Q: The target is a ubiquitin-like domain-containing protein from Euteleosteomorpha, possibly just one domain of it, and the binder is a nanobody.

Target: MELTITLLNGNSLPLTVPPHTTVGSLKSLIQQHFEVATTKQRLLGVNGNNISLSDDSKTLSDYGLHSGSKVMVLITEPAPIQVFLKNEKGQTHTYDVVPGETVTQFKAKVQNKEAVPANQQRLIHEGRQLEDGQRLIHEGRQLEDGQRLENYNIRNQSTIYLTLRLRGG

Starting nanobody: DVQLVESGGGLVQAGGSLRLSCAASGFTFSERPMYWGRQAPGKGREWVSGITKNGKATAYAKSVKGRFTISRDNAKNTLYLQMNNLKPEDTALYYCARPKGYDSYEYYWGQGTQVTVSS

Predicted starting complex, target first:
Amino acid sequence: MELTITLLNGNSLPLTVPPHTTVGSLKSLIQQHFEVATTKQRLLGVNGNNISLSDDSKTLSDYGLHSGSKVMVLITEPAPIQVFLKNEKGQTHTYDVVPGETVTQFKAKVQNKEAVPANQQRLIHEGRQLEDGQRLIHEGRQLEDGQRLENYNIRNQSTIYLTLRLRGG
Amino acid sequence: DVQLVESGGGLVQAGGSLRLSCAASGFTFSERPMYWGRQAPGKGREWVSGITKNGKATAYAKSVKGRFTISRDNAKNTLYLQMNNLKPEDTALYYCARPKGYDSYEYYWGQGTQVTVSS
């Protein structure tokens, strides 16, 4: 199936996808080709009428798309979520974050609010240490630099624990 | 500073071939997708081809599919476009491009290299 992928800037490239491609899989291909995070994509199928491709688990054929169909890509901001950060003094502070935010970006917010240098921060969620440039591999898991908060299953009202490195590391 | 410098354009007869190069600097080339676009006289700019950062996926406009091949050498920070079976309608200024930032509609463009195909 060949789809014409079109952004609002007029960038338009045909992408070839398998016949059973899901909306979620298409979003991953668009991210690879156009550098738009899957969480920031809103896809509209253009087949006489605009059809929102809102269910990532459905196939493009389930939405009536076929070879020659056009897909418009709208870049949107995901809604921010609130997370709680509990410091070593027992204080809890609320942070507004977006799902695609990296640990590095989040540490910068924490530095501004907690006055703790980013390189001294140790952030823990559900027993996992968050790494701002490296992903720790635990049996069957992968560590990657620049990980997004969403990769750690951080949701609205999640709590993140801040600990400090005592030796200035 | 992001710099994209195209080369390899020229005058060629229909049916001929050219290979374009784009030398990239000022960013980590191997971490970004890259594109070729072109602009014919009196027309808007159009996208010709794209390639993912690792080179494993490519895309082509219908007008060039089967005739043009995009490739990249991440060790040399260079993007290529092999153009075969050139036609007069391929006459254009050819640009390489990359996204200006993540989640953005904007792109960095080079200054372009002229390709002229005579019949």

Where do they meet?

A: The site combines the target's hydrophobic L7, L13, F34 and I75 with its polar N9, N11 and H33 and charged E35 and K40. Numbering is sequential along each chain, not an antibody scheme. Every structure, and every gain, loss or lack of change, is computed rather than measured.

Q: What does A57Y/D103A do to the nanobody?

A: A57 in CDR2 grazes target H33, while D103 in CDR3 forms a salt bridge with target K40 and hydrogen-bonds to the target backbone at E35 and A37. Predicted affinity decreases sharply. No reliable pose emerges; losing the salt bridge or crowding position 57 could be responsible.

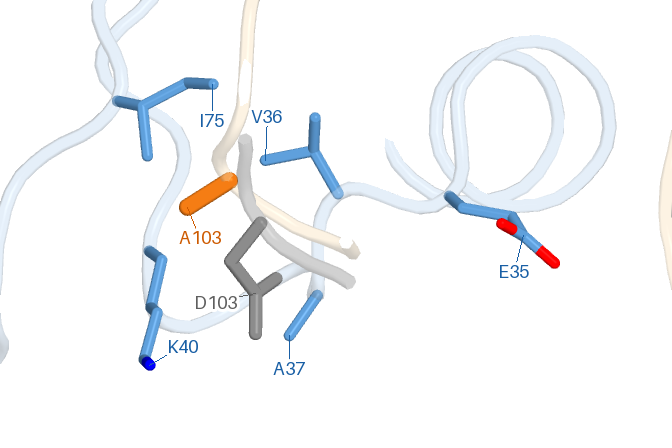
D103A is overlaid on the earlier pose, with the old side chain gray, the new one orange and target E35, A37 and K40 blue. Only one of the repeated predictions is pictured each time, with dashes for its possible hydrogen bonds; some don't hold up in repeat predictions, and the text doesn't count them.

Q: What about A59E/D103V?

A: A59 in CDR2 rests against target L13, and D103 pairs with target K40. This mutant is predicted to bind far worse. Its placement is uncertain, but a charge beside leucine and an unpartnered lysine are both plausible costs.

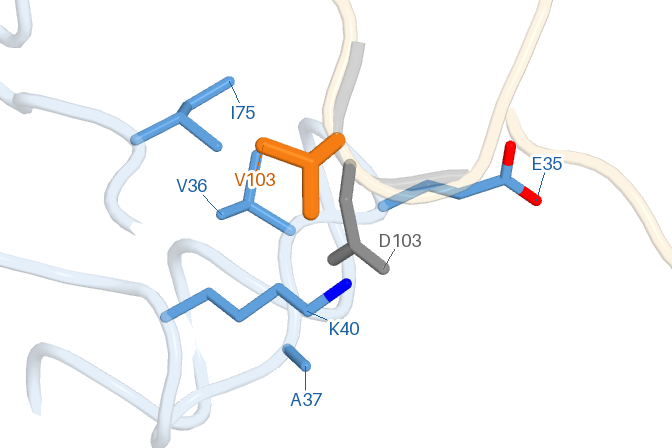
D103V is superimposed on the earlier pose near target E35, A37 and K40.

Q: And Y35W/Y107F?

A: Y35 in CDR1 contacts target L13 and hydrogen-bonds to the target's H33 backbone; Y107 in CDR3 only skims target L7, N9, N11 and F34. The pair is predicted to boost binding greatly, making this the working design.

W35 keeps the old contacts and adds target S12 and F34, while F107 settles against target N11. Binder Y105 gains a backbone hydrogen bond to that asparagine, though binder W47 leaves target L13. The larger indole probably fills the surface better while still donating a hydrogen bond, but either substitution could contribute.

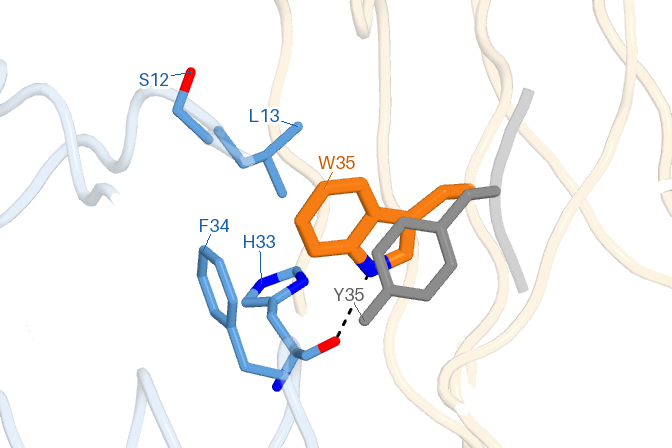
Y35W appears with target S12, L13, H33 and F34.

Q: On that background, how does T52V/D103L fare?

A: T52 in CDR2 lies against target Q32 and H33, and D103 still pairs with target K40. The modelled interaction gets weaker. V52 keeps the same neighbours, while L103 touches target K40, I75 and E77 without a salt bridge. Extra packing may not repay the lost charge pair, although contacts also shift elsewhere.

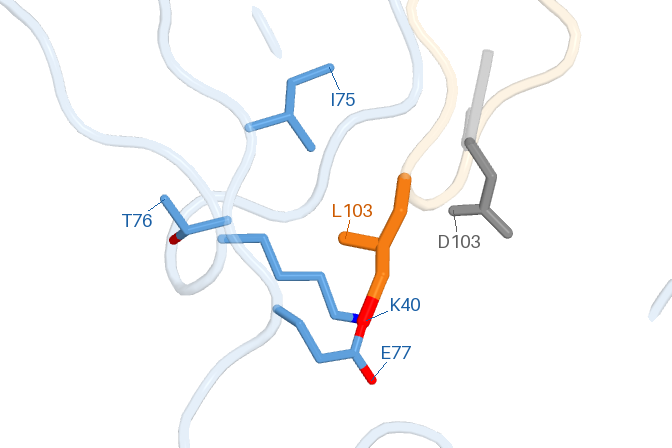
D103L is shown beside target K40, I75 and E77.

Q: What happens with E106Y/F107I?

A: In CDR3, E106 brushes target N9 and F107 leans on target N11. The substitutions are predicted to weaken binding severely. With no dependable pose, one can only suspect that isoleucine replaces the flat ring poorly or that tyrosine disturbs the loop.

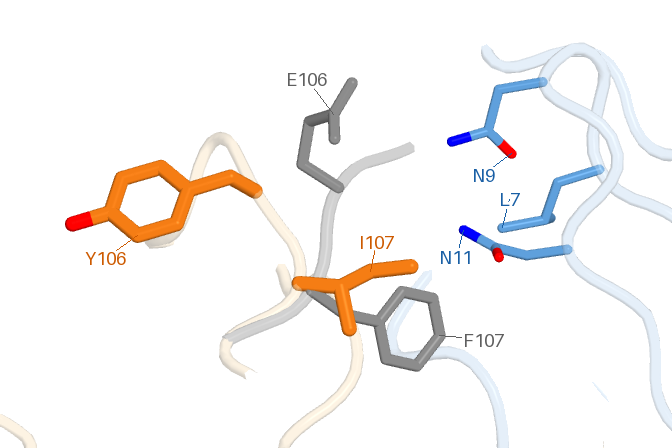
E106Y/F107I is laid onto the earlier pose near target L7, N9 and N11.

Q: And with I51Y/Y105M?

A: I51 in CDR2 hardly reaches target H33. Y105 in CDR3 nestles against target L7, L8, N9 and I75, hydrogen-bonding through its backbone to N9 and N11 and through its hydroxyl to the I75 backbone. There is a large decrease in predicted affinity. Y51 stays peripheral, and M105 retains only packing with target L7 and I75, so the lost tyrosine network is the likelier cause.

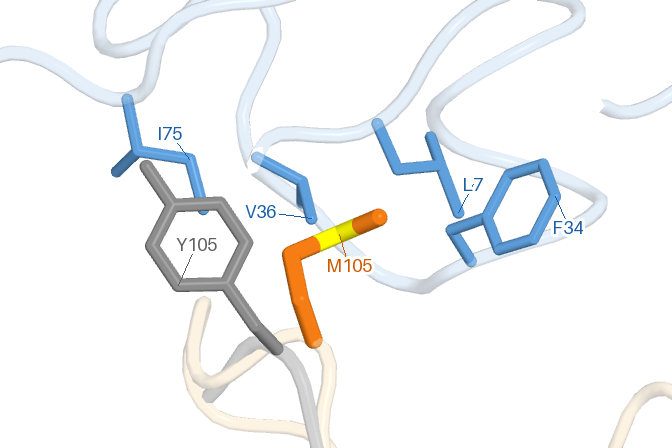
Y105M is shown near target L7, F34, V36 and I75, with the old binder laid onto the new pose.

Q: How does S104E/E106Y compare?

A: Both CDR3 residues make glancing contacts, S104 with target I75 and E106 with target N9. The mutant is predicted to bind much worse than the working design and cannot be placed reliably. Those faint contacts do not explain the loss.

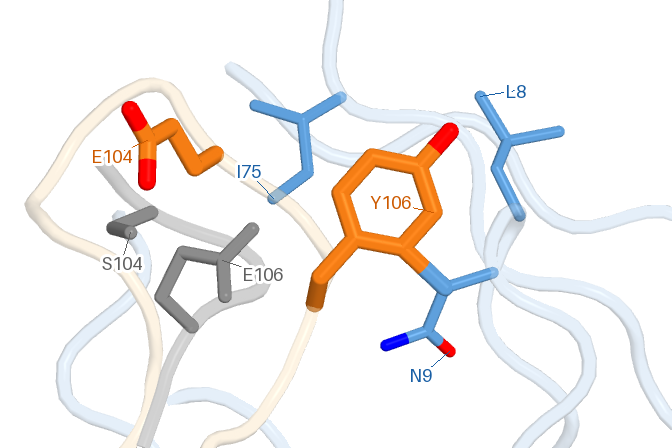
S104E/E106Y appears with target L8, N9 and I75.

Q: What does Y102H/E106A do?

A: Y102 in CDR3 lies along target E35, while E106 just reaches target N9. Together the substitutions are predicted to diminish binding. H102 only grazes target E35, A106 has no lasting contact, and binder W47 loses target S12. The smaller ring may cover the glutamate less well.

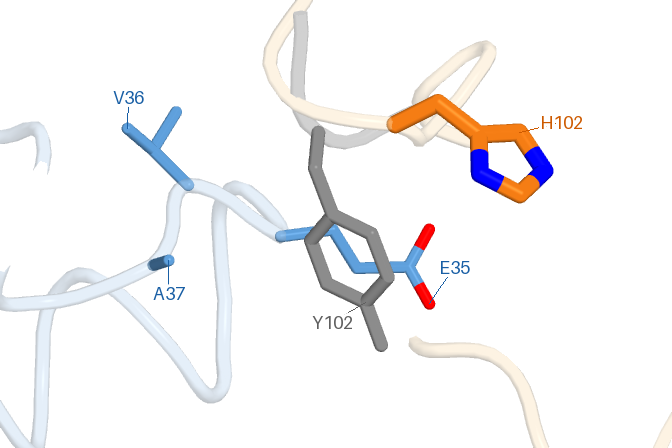
Y102H is drawn beside target E35, V36 and A37.

Q: What about R32K/P33I in CDR1?

A: R32 forms a salt bridge with target E35, and P33 fits against target H33 and E35. The modelled interaction gets far weaker, leaving no trustworthy pose. Lysine preserves the charge, so arginine's geometry or proline's compact rigidity may be what is missed.

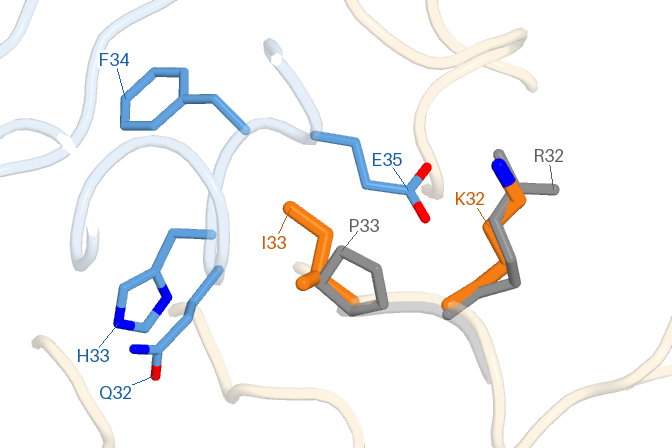
R32K/P33I is overlaid on the earlier pose beside target H33 and E35.

Q: And W35Y/A57L?

A: W35 spans target S12, L13 and F34 and bonds to the target's H33 backbone; A57 lightly touches target L29 and H33. Predicted affinity decreases steeply. The pose is unresolved, but the loss fits a preference for tryptophan at 35, without separating out the leucine's effect.

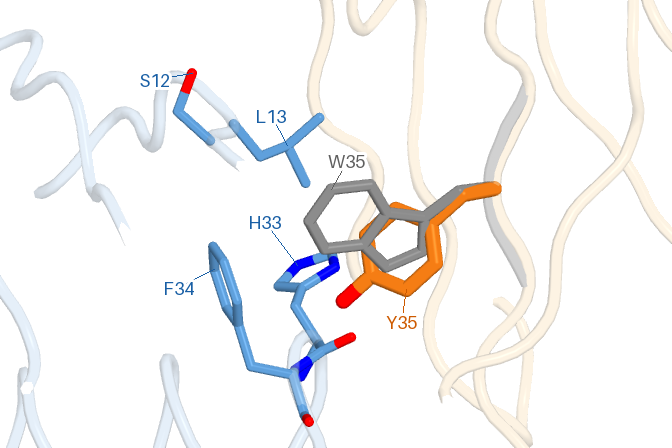
W35Y is superimposed on the earlier pose among target S12, L13, H33 and F34.

Q: What if the pair is P33S/W35Y?

A: P33 contacts target H33 and E35, next to where W35 meets target F34. This mutant is predicted to bind far worse. No convincing pose results; a looser CDR1 and a smaller aromatic ring could both contribute.

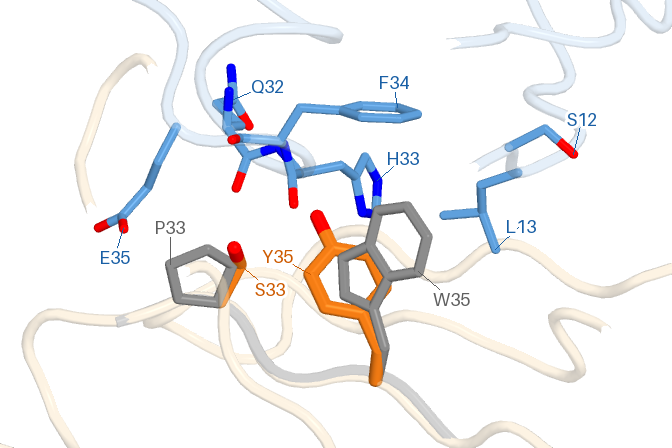
P33S/W35Y is laid onto the earlier pose near target L13, H33, F34 and E35.

Q: How about I51T/F107V?

A: I51 sits at the fringe of target H33, and F107 rests on target N11. The pair is predicted to diminish binding greatly, and the geometry is uncertain. As with isoleucine at 107, losing the ring may matter, though threonine at 51 could also unsettle the nanobody's own packing.

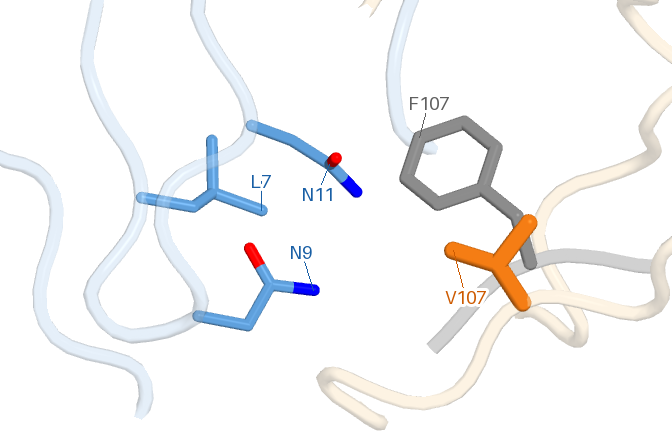
F107V is shown with target L7, N9 and N11.

Q: What comes of P33A/Y105L?

A: P33 adjoins target H33 and E35, while Y105 links the target's L7 to N11 stretch with I75. The modelled interaction gets much weaker. A33 keeps proline's contacts and adds a backbone hydrogen bond to target E35. L105 touches target L7, V36 and I75 but loses the hydrogen bonds, and binder D103 approaches the like-charged target E77. As with methionine, hydrophobicity alone seems insufficient at 105.

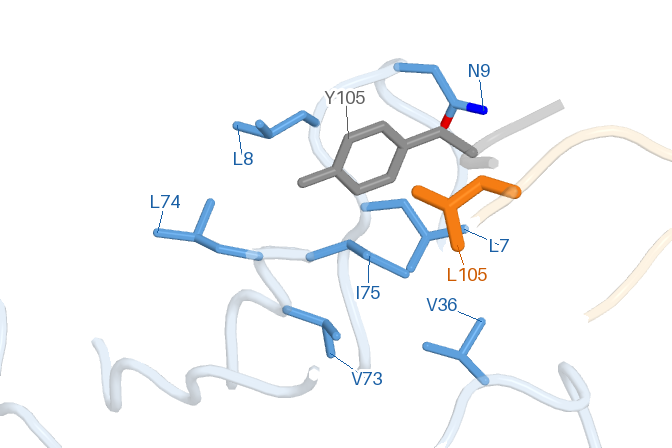
Y105L appears among target L7, N9, V36 and I75.

Q: And P33Q/Y102H?

A: Both original residues press against target E35, with P33 also meeting target H33. The substitutions are predicted to weaken binding drastically. No clear pose is available, but disturbing two neighbours of that glutamate is a plausible cause.

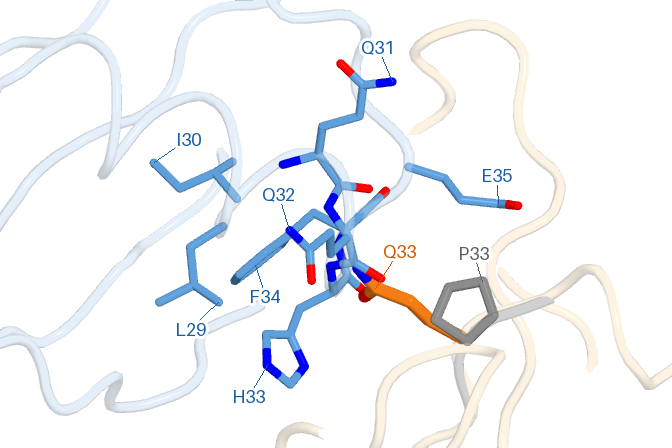
P33Q is overlaid on the earlier pose near target Q32, H33 and E35.

Q: How does T52V/A57L fare?

A: T52 contacts target Q32 and H33, and A57 skims target L29 and H33. Predicted affinity increases, so both substitutions join the working design. V52 keeps threonine's partners, while L57 lightly touches target L29, Q32 and H33. More hydrophobic cover for this helix may help, but the contacts change too little to explain the gain. Each substitution appeared earlier in a losing pair, which suggests that D103L and W35Y drove those losses.

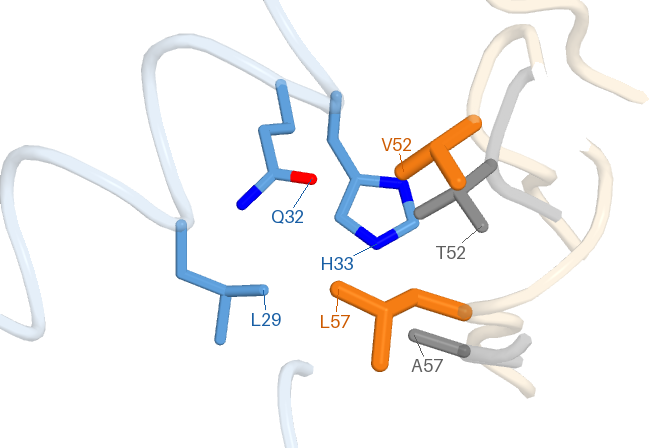
T52V/A57L is drawn with target L29, Q32 and H33.

Q: Which design ranks highest overall?

A: The Y35W/T52V/A57L/Y107F mutant, which is predicted to bind far better than the start, with moderate confidence in its modelled interface.

Its sequence: DVQLVESGGGLVQAGGSLRLSCAASGFTFSERPMWWGRQAPGKGREWVSGIVKNGKLTAYAKSVKGRFTISRDNAKNTLYLQMNNLKPEDTALYYCARPKGYDSYEFYWGQGTQVTVSS

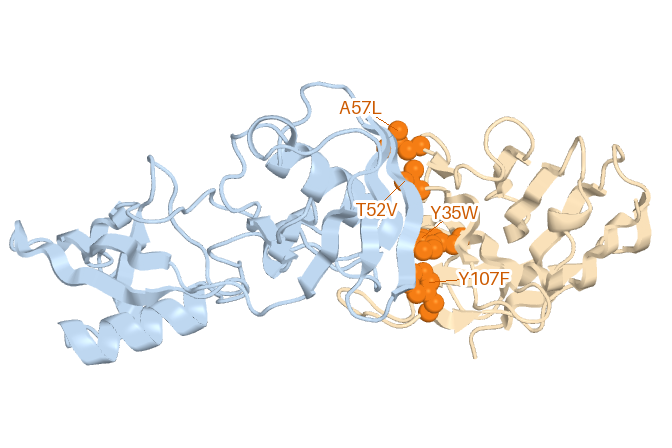
The whole complex shows the target in pale blue, the binder in pale orange and the Y35W/T52V/A57L/Y107F side chains as orange spheres.

Q: What does this target want from a binder?

A: The predictions favor aromatics that both pack and hydrogen-bond: W35 against target S12, L13 and F34, and Y105 between target L7, N9 and I75. They also favor complementary charges, with R32 meeting target E35 and E144, D103 meeting target K40 and R141, and framework K65 meeting target E2. Binder P33, P99 and Y102 surround target E35, while W47 and F107 flank target N11. Hydrophobic V52 and L57 together suit the helix carrying target H33.

The predictions argue against nonpolar replacements for D103, aliphatic residues at 105 or 107, a smaller ring at 35 or 102, and replacing P33. Since all substitutions came in pairs, each single-position preference remains an inference.